Designing a minibinder against MbtK

A tryptophan on a helix, with a glutamate one turn away, marks the site examined here on the lysine N-acyltransferase MbtK from Bacillaceae. The starting design was a 71-residue minibinder that met this site with its N-terminal loop and two helices. Every structure and every effect on binding described here was computed rather than measured.

Target sequence: MAFECSITEESGRTISFRPVNEEDVPILHKWMHQKHIYPFWKLNLPLEEIKIWVKNSISSRHKRVFMGYLNDEPVCYVIGYDVRQDPIRHFYSIEPRDMGMHLLIGPRRLLNKEDGETIIRAMTWFLFEKFGANRMIGEPDYRNRIVIPILKKLGANVVKEIQINEKRAKLVIANRNEFHQNISDSNITSSFHLLNSPDHEWEVFNEAVKHGSS

Starting design: MSPMTFEDVQAIAEARGFYLLKRGEFYYLAPKEDVENPDEVPKELMRELLRISDSSEDESKEELLEEVRKR

The two are predicted to dock like this:
Amino acid sequence: MAFECSITEESGRTISFRPVNEEDVPILHKWMHQKHIYPFWKLNLPLEEIKIWVKNSISSRHKRVFMGYLNDEPVCYVIGYDVRQDPIRHFYSIEPRDMGMHLLIGPRRLLNKEDGETIIRAMTWFLFEKFGANRMIGEPDYRNRIVIPILKKLGANVVKEIQINEKRAKLVIANRNEFHQNISDSNITSSFHLLNSPDHEWEVFNEAVKHGSS
Amino acid sequence: MSPMTFEDVQAIAEARGFYLLKRGEFYYLAPKEDVENPDEVPKELMRELLRISDSSEDESKEELLEEVRKR
């Protein structure tokens, strides 16, 4: 799978994303069994069941899944998803070109403000530019003292606290224009490149009505 | 967002040798080797698993998965 973007920071570190493929099953299986991951993702499953989940995720029409790399190291798993097909739809008013997002950072050592900010900024830029989303919708656990402050620093708004099944979360919304303004104002000189065509016509953005239409 | 869908749990159940079915108020498992037509599974082959919540799309698939994994 070819990389779809490259973000190079002043430090010389490069963050890149590519579609997940079945060769990613072993590392995803390893990550799902980590103590900082399994209480939240609840996918600490046998390898064969992770394989099933990965295959279904790759073929889903309602989400797009990516592996993120820091230089040559795989470091994260990213989901961009259709908010209209997700329980999140019950907690806020969906607007055109809203996109849901989830992030899994695999290595525990990267769960810090600096590395987290680098990864989250790159992911958010990528999802906005790849898919032409107008808002990013997140639902971090309400106790997340790393991710929530980072999202606010990047210009996102904490709208309210929500309860989704057993999860108590903050509903966080990032507007495209505010995000880009934040990057522009920050004096961070990063080089942002899409390496293949954007997918602004992803059908979930165009399916305002999909009930029994002939 | 739940990382598991019903389709995911259904596929895992099938890999473990079971059809996962929604019938009335409950989820059921039926052994694939005993079923000739998955659309018409005899009651004798259906093993009750969990009650379906009033909003099945909002139900945590983690609990359903855990019950499937016990088999």

In the starting model, the backbone of binder M1 hydrogen-bonded to target H102 and E139, while binder P3 and M4 lay among target W41, L43 and W53. From the first helix, binder D8 reached target N56, and I12 rested against target E49 and I52. Binder R16 and R69 both formed salt bridges with target E49. Each design below was made from the parent sequence, meaning the best one at that point, and compared with it. Substitutions always refer to the binder.

Design 1. It seemed that D to E at position 8 and L to F at position 65, when placed in the parent sequence, were unfavorable to predicted binding. Binder D8 had hydrogen-bonded to target N56, and L65, in the second helix, had rested on target L45. Both replacements were larger and may have fitted poorly, but the variant could not be placed reliably and neither substitution was tested alone. The parent sequence was kept.

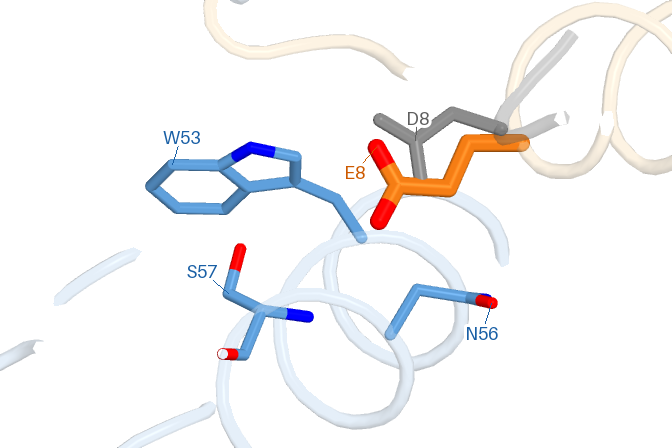
D to E at position 8 near target W53, N56 and S57, with the old side chain gray, the new one orange and target residues blue. The close-ups each come from a single predicted structure, whose polar contacts are dashed; some don't hold up in repeat predictions, and the text doesn't count them.

Design 2. With M to S at position 1 and M to L at position 4, the target was predicted to be engaged better than by the parent sequence. Binder S1 kept the backbone hydrogen bonds to target H102 and E139 and added one to D86. Binder L4 stayed against target L43 but no longer reached W53, and binder R69 lost its salt bridge. A small polar residue may have let the N-terminus settle better among polar groups, although the credit belonged to the pair. This became the parent sequence.

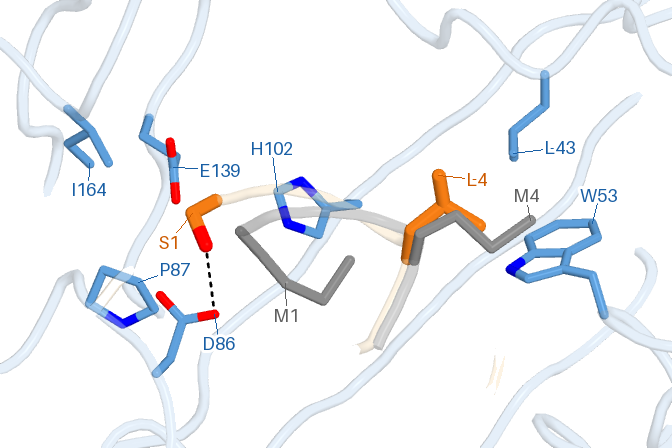
M to S at position 1 and M to L at position 4, with target L43, W53, D86, H102 and E139.

Design 3. The binder was changed by S to N at position 1 and I to Y at position 12. What followed for predicted binding was severe impairment. No dependable pose remained to show what became of the backbone bonds of binder S1, or of the packing of I12 against target E49 and I52. Tyrosine may have been too bulky for that helix contact, but the asparagine could also have been responsible. Both were dropped.

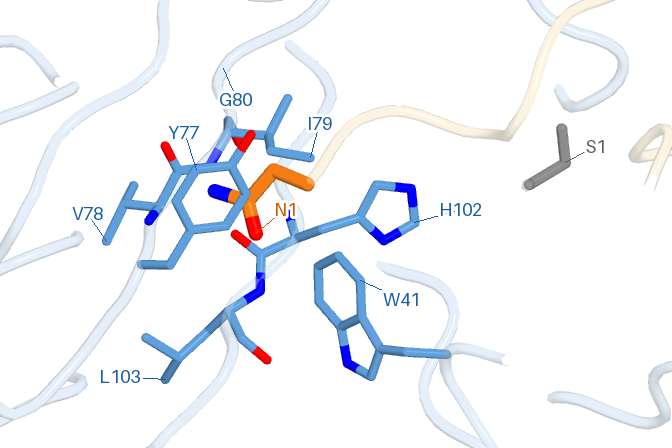
S to N at position 1, overlaid on the parent's pose, with target W41, Y77, I79 and H102.

Design 4. With R to Y at position 16, the variant's predicted affinity probably rose above that of the parent sequence. In the first helix, the arginine's salt bridge to target E49 gave way to a hydrogen bond and packing against the same residue. Binder R69 regained its bridge to E49, suggesting that this glutamate was better served by a tyrosine and an arginine than by competing arginines. The gain came although binder P3, E57 and E62 lost contacts with target K63, R89 and K42, respectively, and binder D58 and E59 approached the similarly charged target E166. Y16 was carried forward.

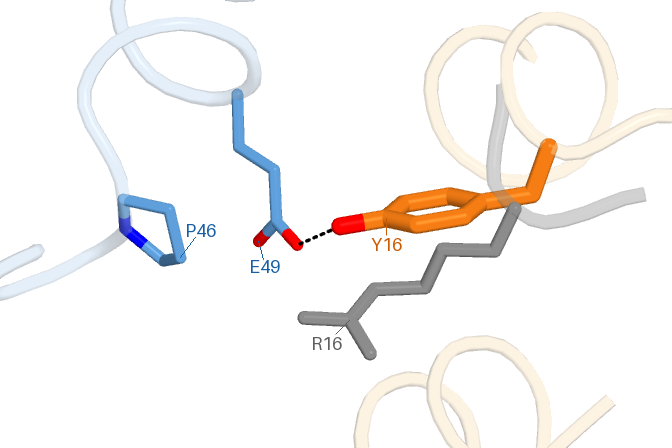
R to Y at position 16, with target P46 and E49.

Design 5. It seemed that L to P at position 4 and R to E at position 69, when placed in the parent sequence, were highly unfavorable to predicted binding. Binder L4 had lain against target L43, and R69 had paired with target E49. The new pose was too uncertain to interpret. Proline could have distorted the N-terminal loop, and glutamate would have turned attraction to E49 into repulsion. Neither was retained.

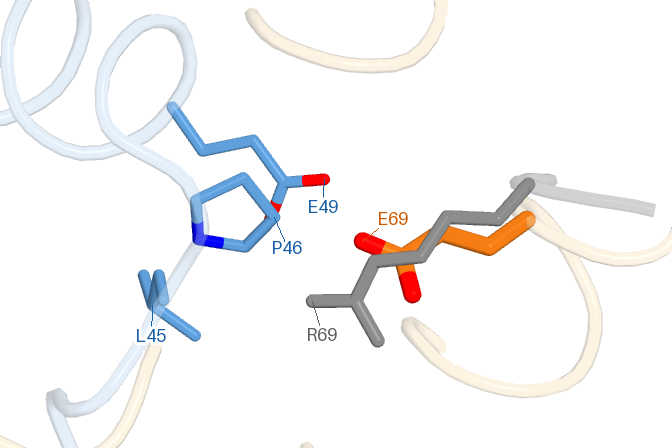
R to E at position 69, overlaid on the parent's pose, with target L45, P46 and E49.

Design 6. With E to R at position 7 and E to D at position 59, the target was engaged about as well as by the parent sequence in the prediction. Position 7, in the first helix, only grazed target N56 with either charge. The shorter D59 made no lasting contact, and neither it nor binder D58 remained close to target E166. Easing that apparent repulsion brought no evident benefit, so the parent sequence stayed.

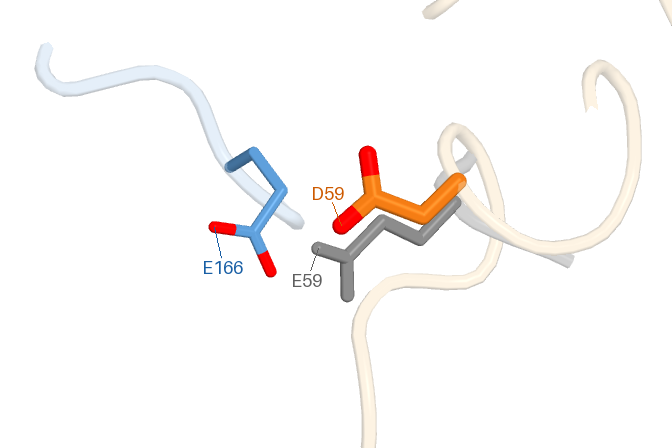
E to D at position 59, with target E166.

Design 7. The binder was changed by S to F at position 56. What followed for predicted binding was no net effect. This loop serine had only brushed target E166, and the phenylalanine found no steady partner. Binder D58 gained packing and a salt bridge with target K42, while binder E57 drew near the negative charge of E166, changes that may have offset each other. The serine was kept.

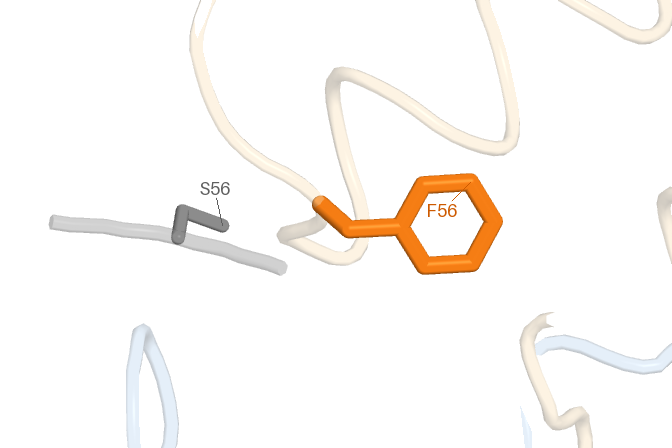
S to F at position 56, with the old binder overlaid on the new pose and no target residue close enough to draw.

Design 8. With S to K at position 1 and L to Y at position 65, the variant's predicted affinity probably sank far below that of the parent sequence. Beyond its backbone bonds, binder S1 had by now been hydrogen-bonding to target D86 and nestling against P87 and I164, a space that lysine may have overfilled. Binder L65 had made only glancing contact with target L45 and E49. With no trustworthy pose, the cause stayed unresolved, and the pair was discarded.

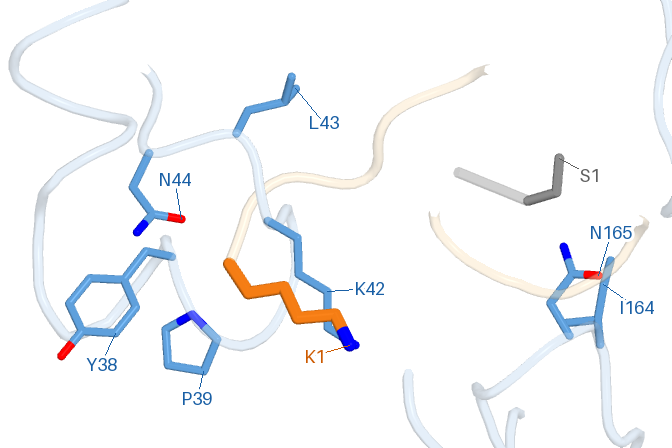
S to K at position 1, overlaid on the parent's pose, with target K42, L43, I164 and N165.

Design 9. It seemed that R to L at position 69, when placed in the parent sequence, was strongly unfavorable to predicted binding. The salt bridge from the second helix to target E49 disappeared, and leucine scarcely reached target L45. Binder P3, D58 and E62 regained contacts with target K63, N165 and K42, respectively, without making up the loss. Because this substitution stood alone, it pointed to the arginine's charge and reach as important in this parent. R69 was retained.

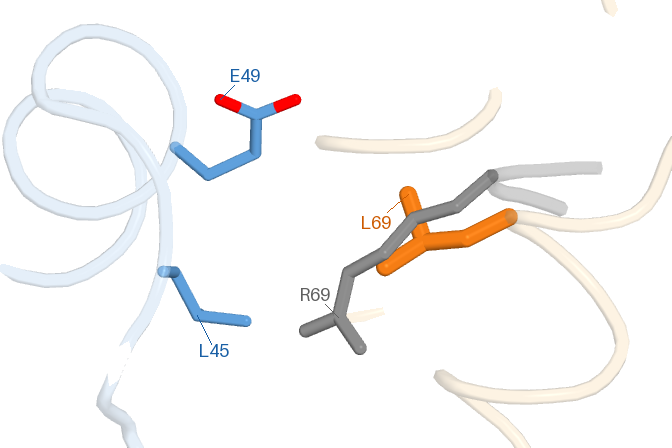
R to L at position 69, with the old binder overlaid on the new pose, beside target L45 and E49.

Design 10. With D to M at position 58, the target was predicted to be engaged worse than by the parent sequence. The aspartate, early in the second helix, had sat near the like charge of target E166. Methionine made no stable contact, while binder L4 gained packing on target W53. These contacts did not explain the decline, though an acidic residue may have helped stabilize the start of the helix. D58 stayed.

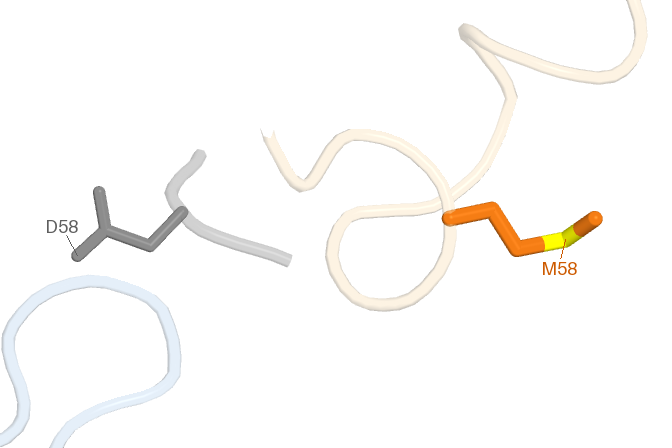
D to M at position 58, with the old binder overlaid on the new pose and no target residue close enough to draw.

Design 11. The binder was changed by S to Q at position 1 and R to D at position 69. What followed for predicted binding was a large impairment. The model gave no credible placement after the loss of both the serine beside target D86 and the arginine paired with target E49. In view of design 9, removing R69 could have been sufficient, so little could be concluded about glutamine. The parent sequence was unchanged.

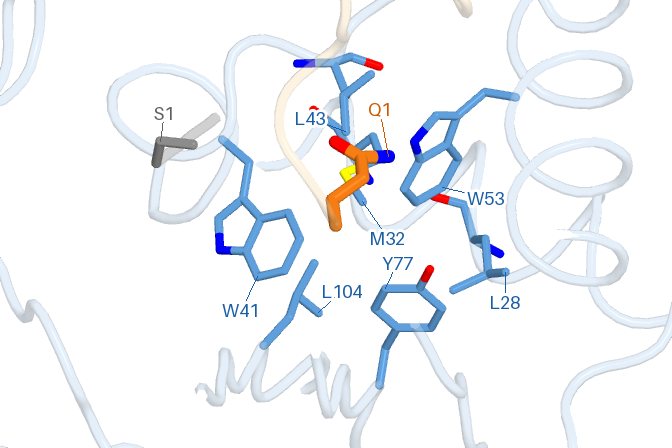
S to Q at position 1, overlaid on the parent's pose, with target W41, L43, W53 and Y77.

Design 12. With S to Q at position 56 and R to D at position 69, the variant's predicted affinity probably fell well below that of the parent sequence. Again no reliable pose emerged. Binder S56 had hardly met target E166 and had already tolerated phenylalanine, so the likelier cause was an aspartate replacing the positive partner of target E49. Both substitutions were set aside.

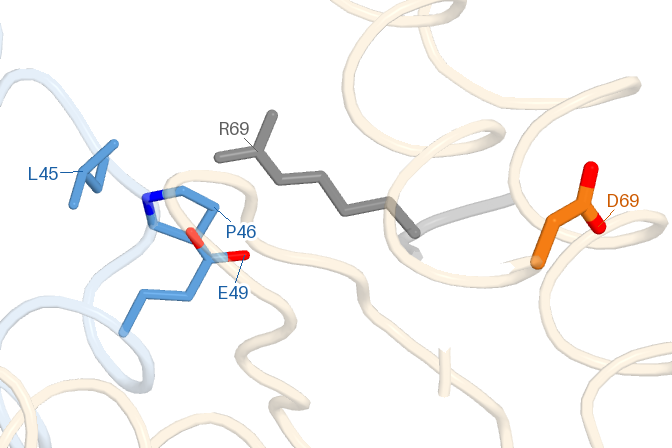
R to D at position 69, overlaid on the parent's pose, with target L45, P46 and E49.

Design 13. It seemed that P to I at position 3, when placed in the parent sequence, was inconsequential for predicted binding. Isoleucine kept the proline's packing on target W41 and its backbone hydrogen bond to W53, and added packing on W53 and H102. Binder L4 also reached W53, but binder S1 lost touch with target P87 and I164. A fuller fit among the aromatic rings may have been paid for at the N-terminus. P3 remained.

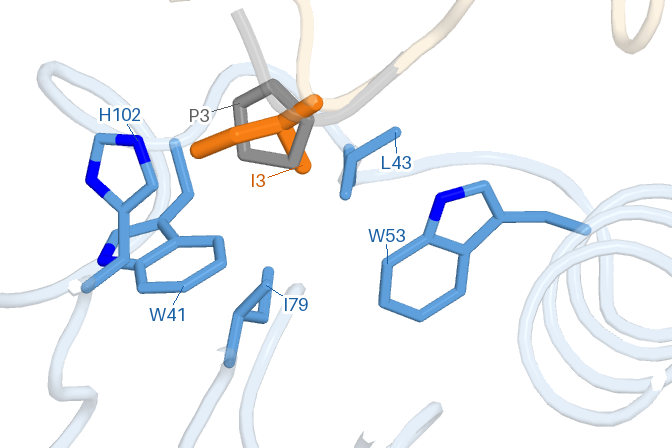
P to I at position 3, with target W41, L43, W53, I79 and H102.

Design 14. With D to E at position 58 and K to R at position 70, predicted engagement of the target matched that of the parent sequence. Binder E58 lightly touched target N165 instead of lying near E166, and position 70, late in the second helix, had no steady contact before or after. Set beside design 10, this was consistent with a preference for an acidic residue at position 58. Neither substitution was adopted.

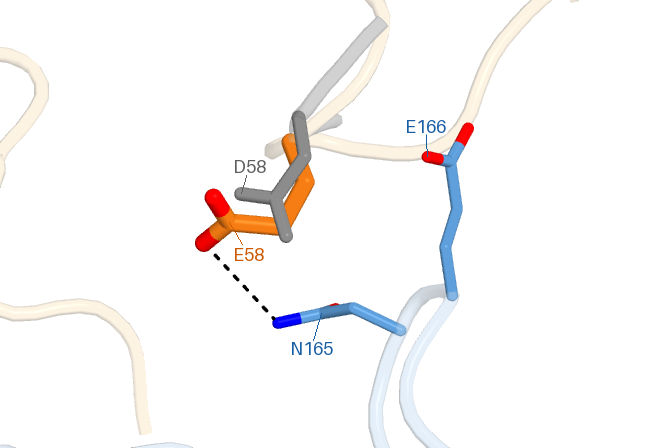
D to E at position 58, with target N165 and E166.

Design 15. The binder was changed by S to D at position 1. The predicted result for binding was no net effect. Aspartate kept the backbone bonds to target D86 and H102 and the packing on I164. It gained a hydrogen bond to target N165, but lost the serine's other bond to D86 and its contact with P87, and faced E139 as a like charge rather than a bonding partner. Binder R69 also came to rest on target P46. Gains and losses apparently balanced, and S1 was kept.

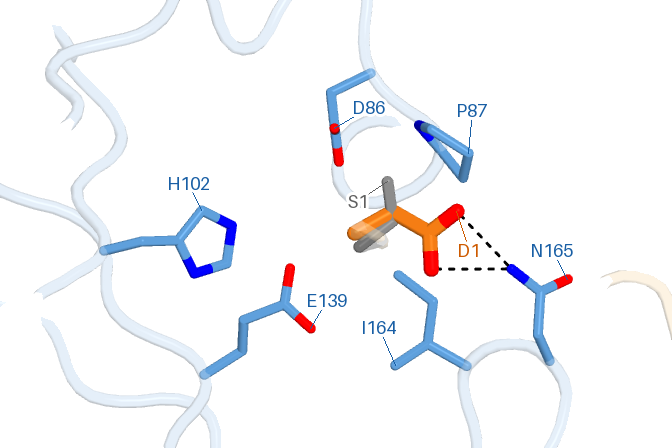
S to D at position 1, with target D86, H102, E139, I164 and N165.

Design 16. With E to N at position 40 and L to V at position 49, the variant's predicted affinity probably rose above that of the parent sequence. Neither binder position, the first in a loop and the second in a strand, held a steady target contact before or after. Elsewhere, binder E57 gained a hydrogen bond to target N165, and both E57 and D58 formed backbone hydrogen bonds with target E166. The pair may have acted indirectly, by adjusting how the fold presented its second helix. Both were carried forward.

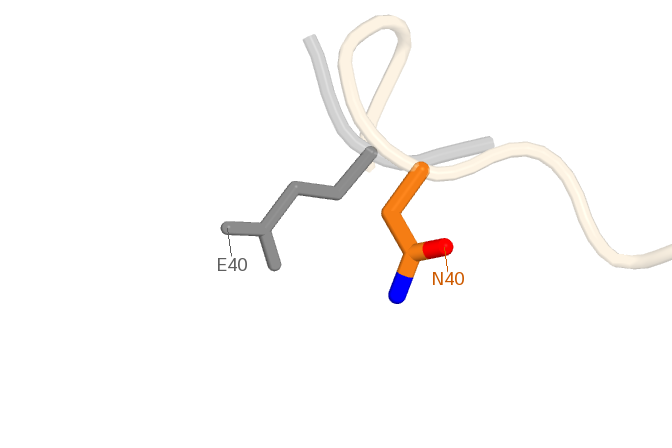
E to N at position 40, with no target residue close enough to draw.

Design 17. It seemed that A to D at position 15, when placed in the parent sequence, was unfavorable to predicted binding. The alanine, in the first helix, had just skimmed target I52. Aspartate packed against it, and binder E57 lost its backbone bond to target E166. Pressing a carboxylate against a hydrophobic side chain probably cost more than the added contact returned. A15 was kept.

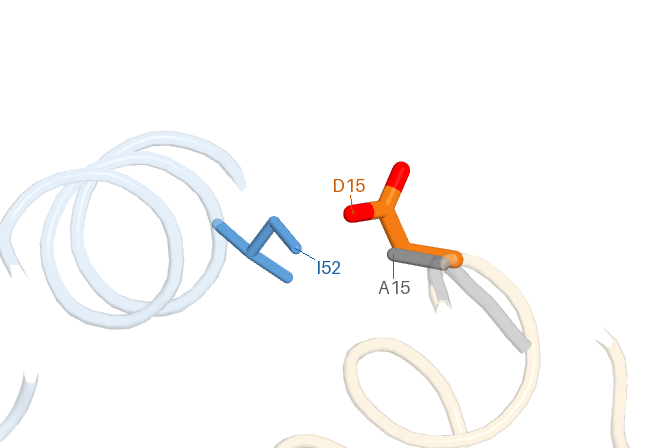
A to D at position 15, with target I52.

Design 16 was the best overall, with a confidently modelled interface and predicted binding far better than at the start. It carried M to S at position 1, M to L at position 4, R to Y at position 16, E to N at position 40 and L to V at position 49.

Final design: SSPLTFEDVQAIAEAYGFYLLKRGEFYYLAPKEDVENPDNVPKELMREVLRISDSSEDESKEELLEEVRKR

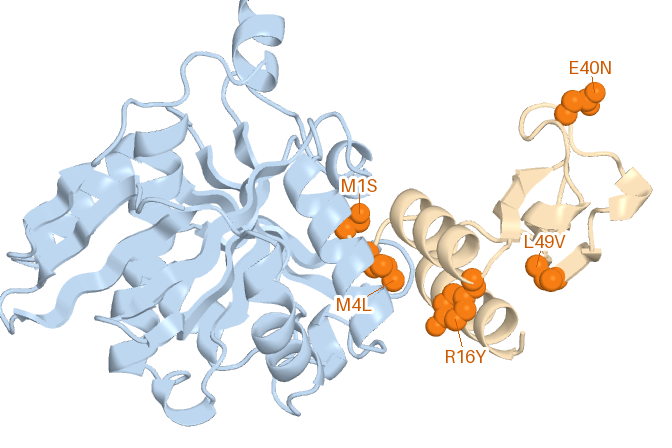
The final complex, with the target pale blue, the binder pale orange and side chains that differ from the start as orange spheres.

The predictions favored surrounding target E49 with complementary binder residues: tyrosine at position 16 to pack and hydrogen-bond, arginine at position 69 to supply a positive charge, and isoleucine at position 12, which also covered target I52. At the N-terminus, they favored a small polar residue at position 1, serine or aspartate, with its backbone bonded to target D86 and H102. Nonpolar residues followed, proline or isoleucine at position 3 against target W41 and leucine at position 4 against target L43. Binder D8 linked the first helix to target W53 and N56, and binder residues 57 to 59 held the target's N165 and E166 loop, largely through backbone bonds.

The clearest things to avoid, by prediction, were replacing binder R69, putting aspartate at position 15 beside target I52, and exchanging the acid at position 58 for methionine. Longer side chains at position 1, glutamate at 8, proline at 4 and aromatics at 12 or 65 appeared only in unfavorable pairs, so they remained suspects rather than established causes. Moving binder acids away from target E166 brought no predicted gain, whereas a pair of substitutions outside the interface did.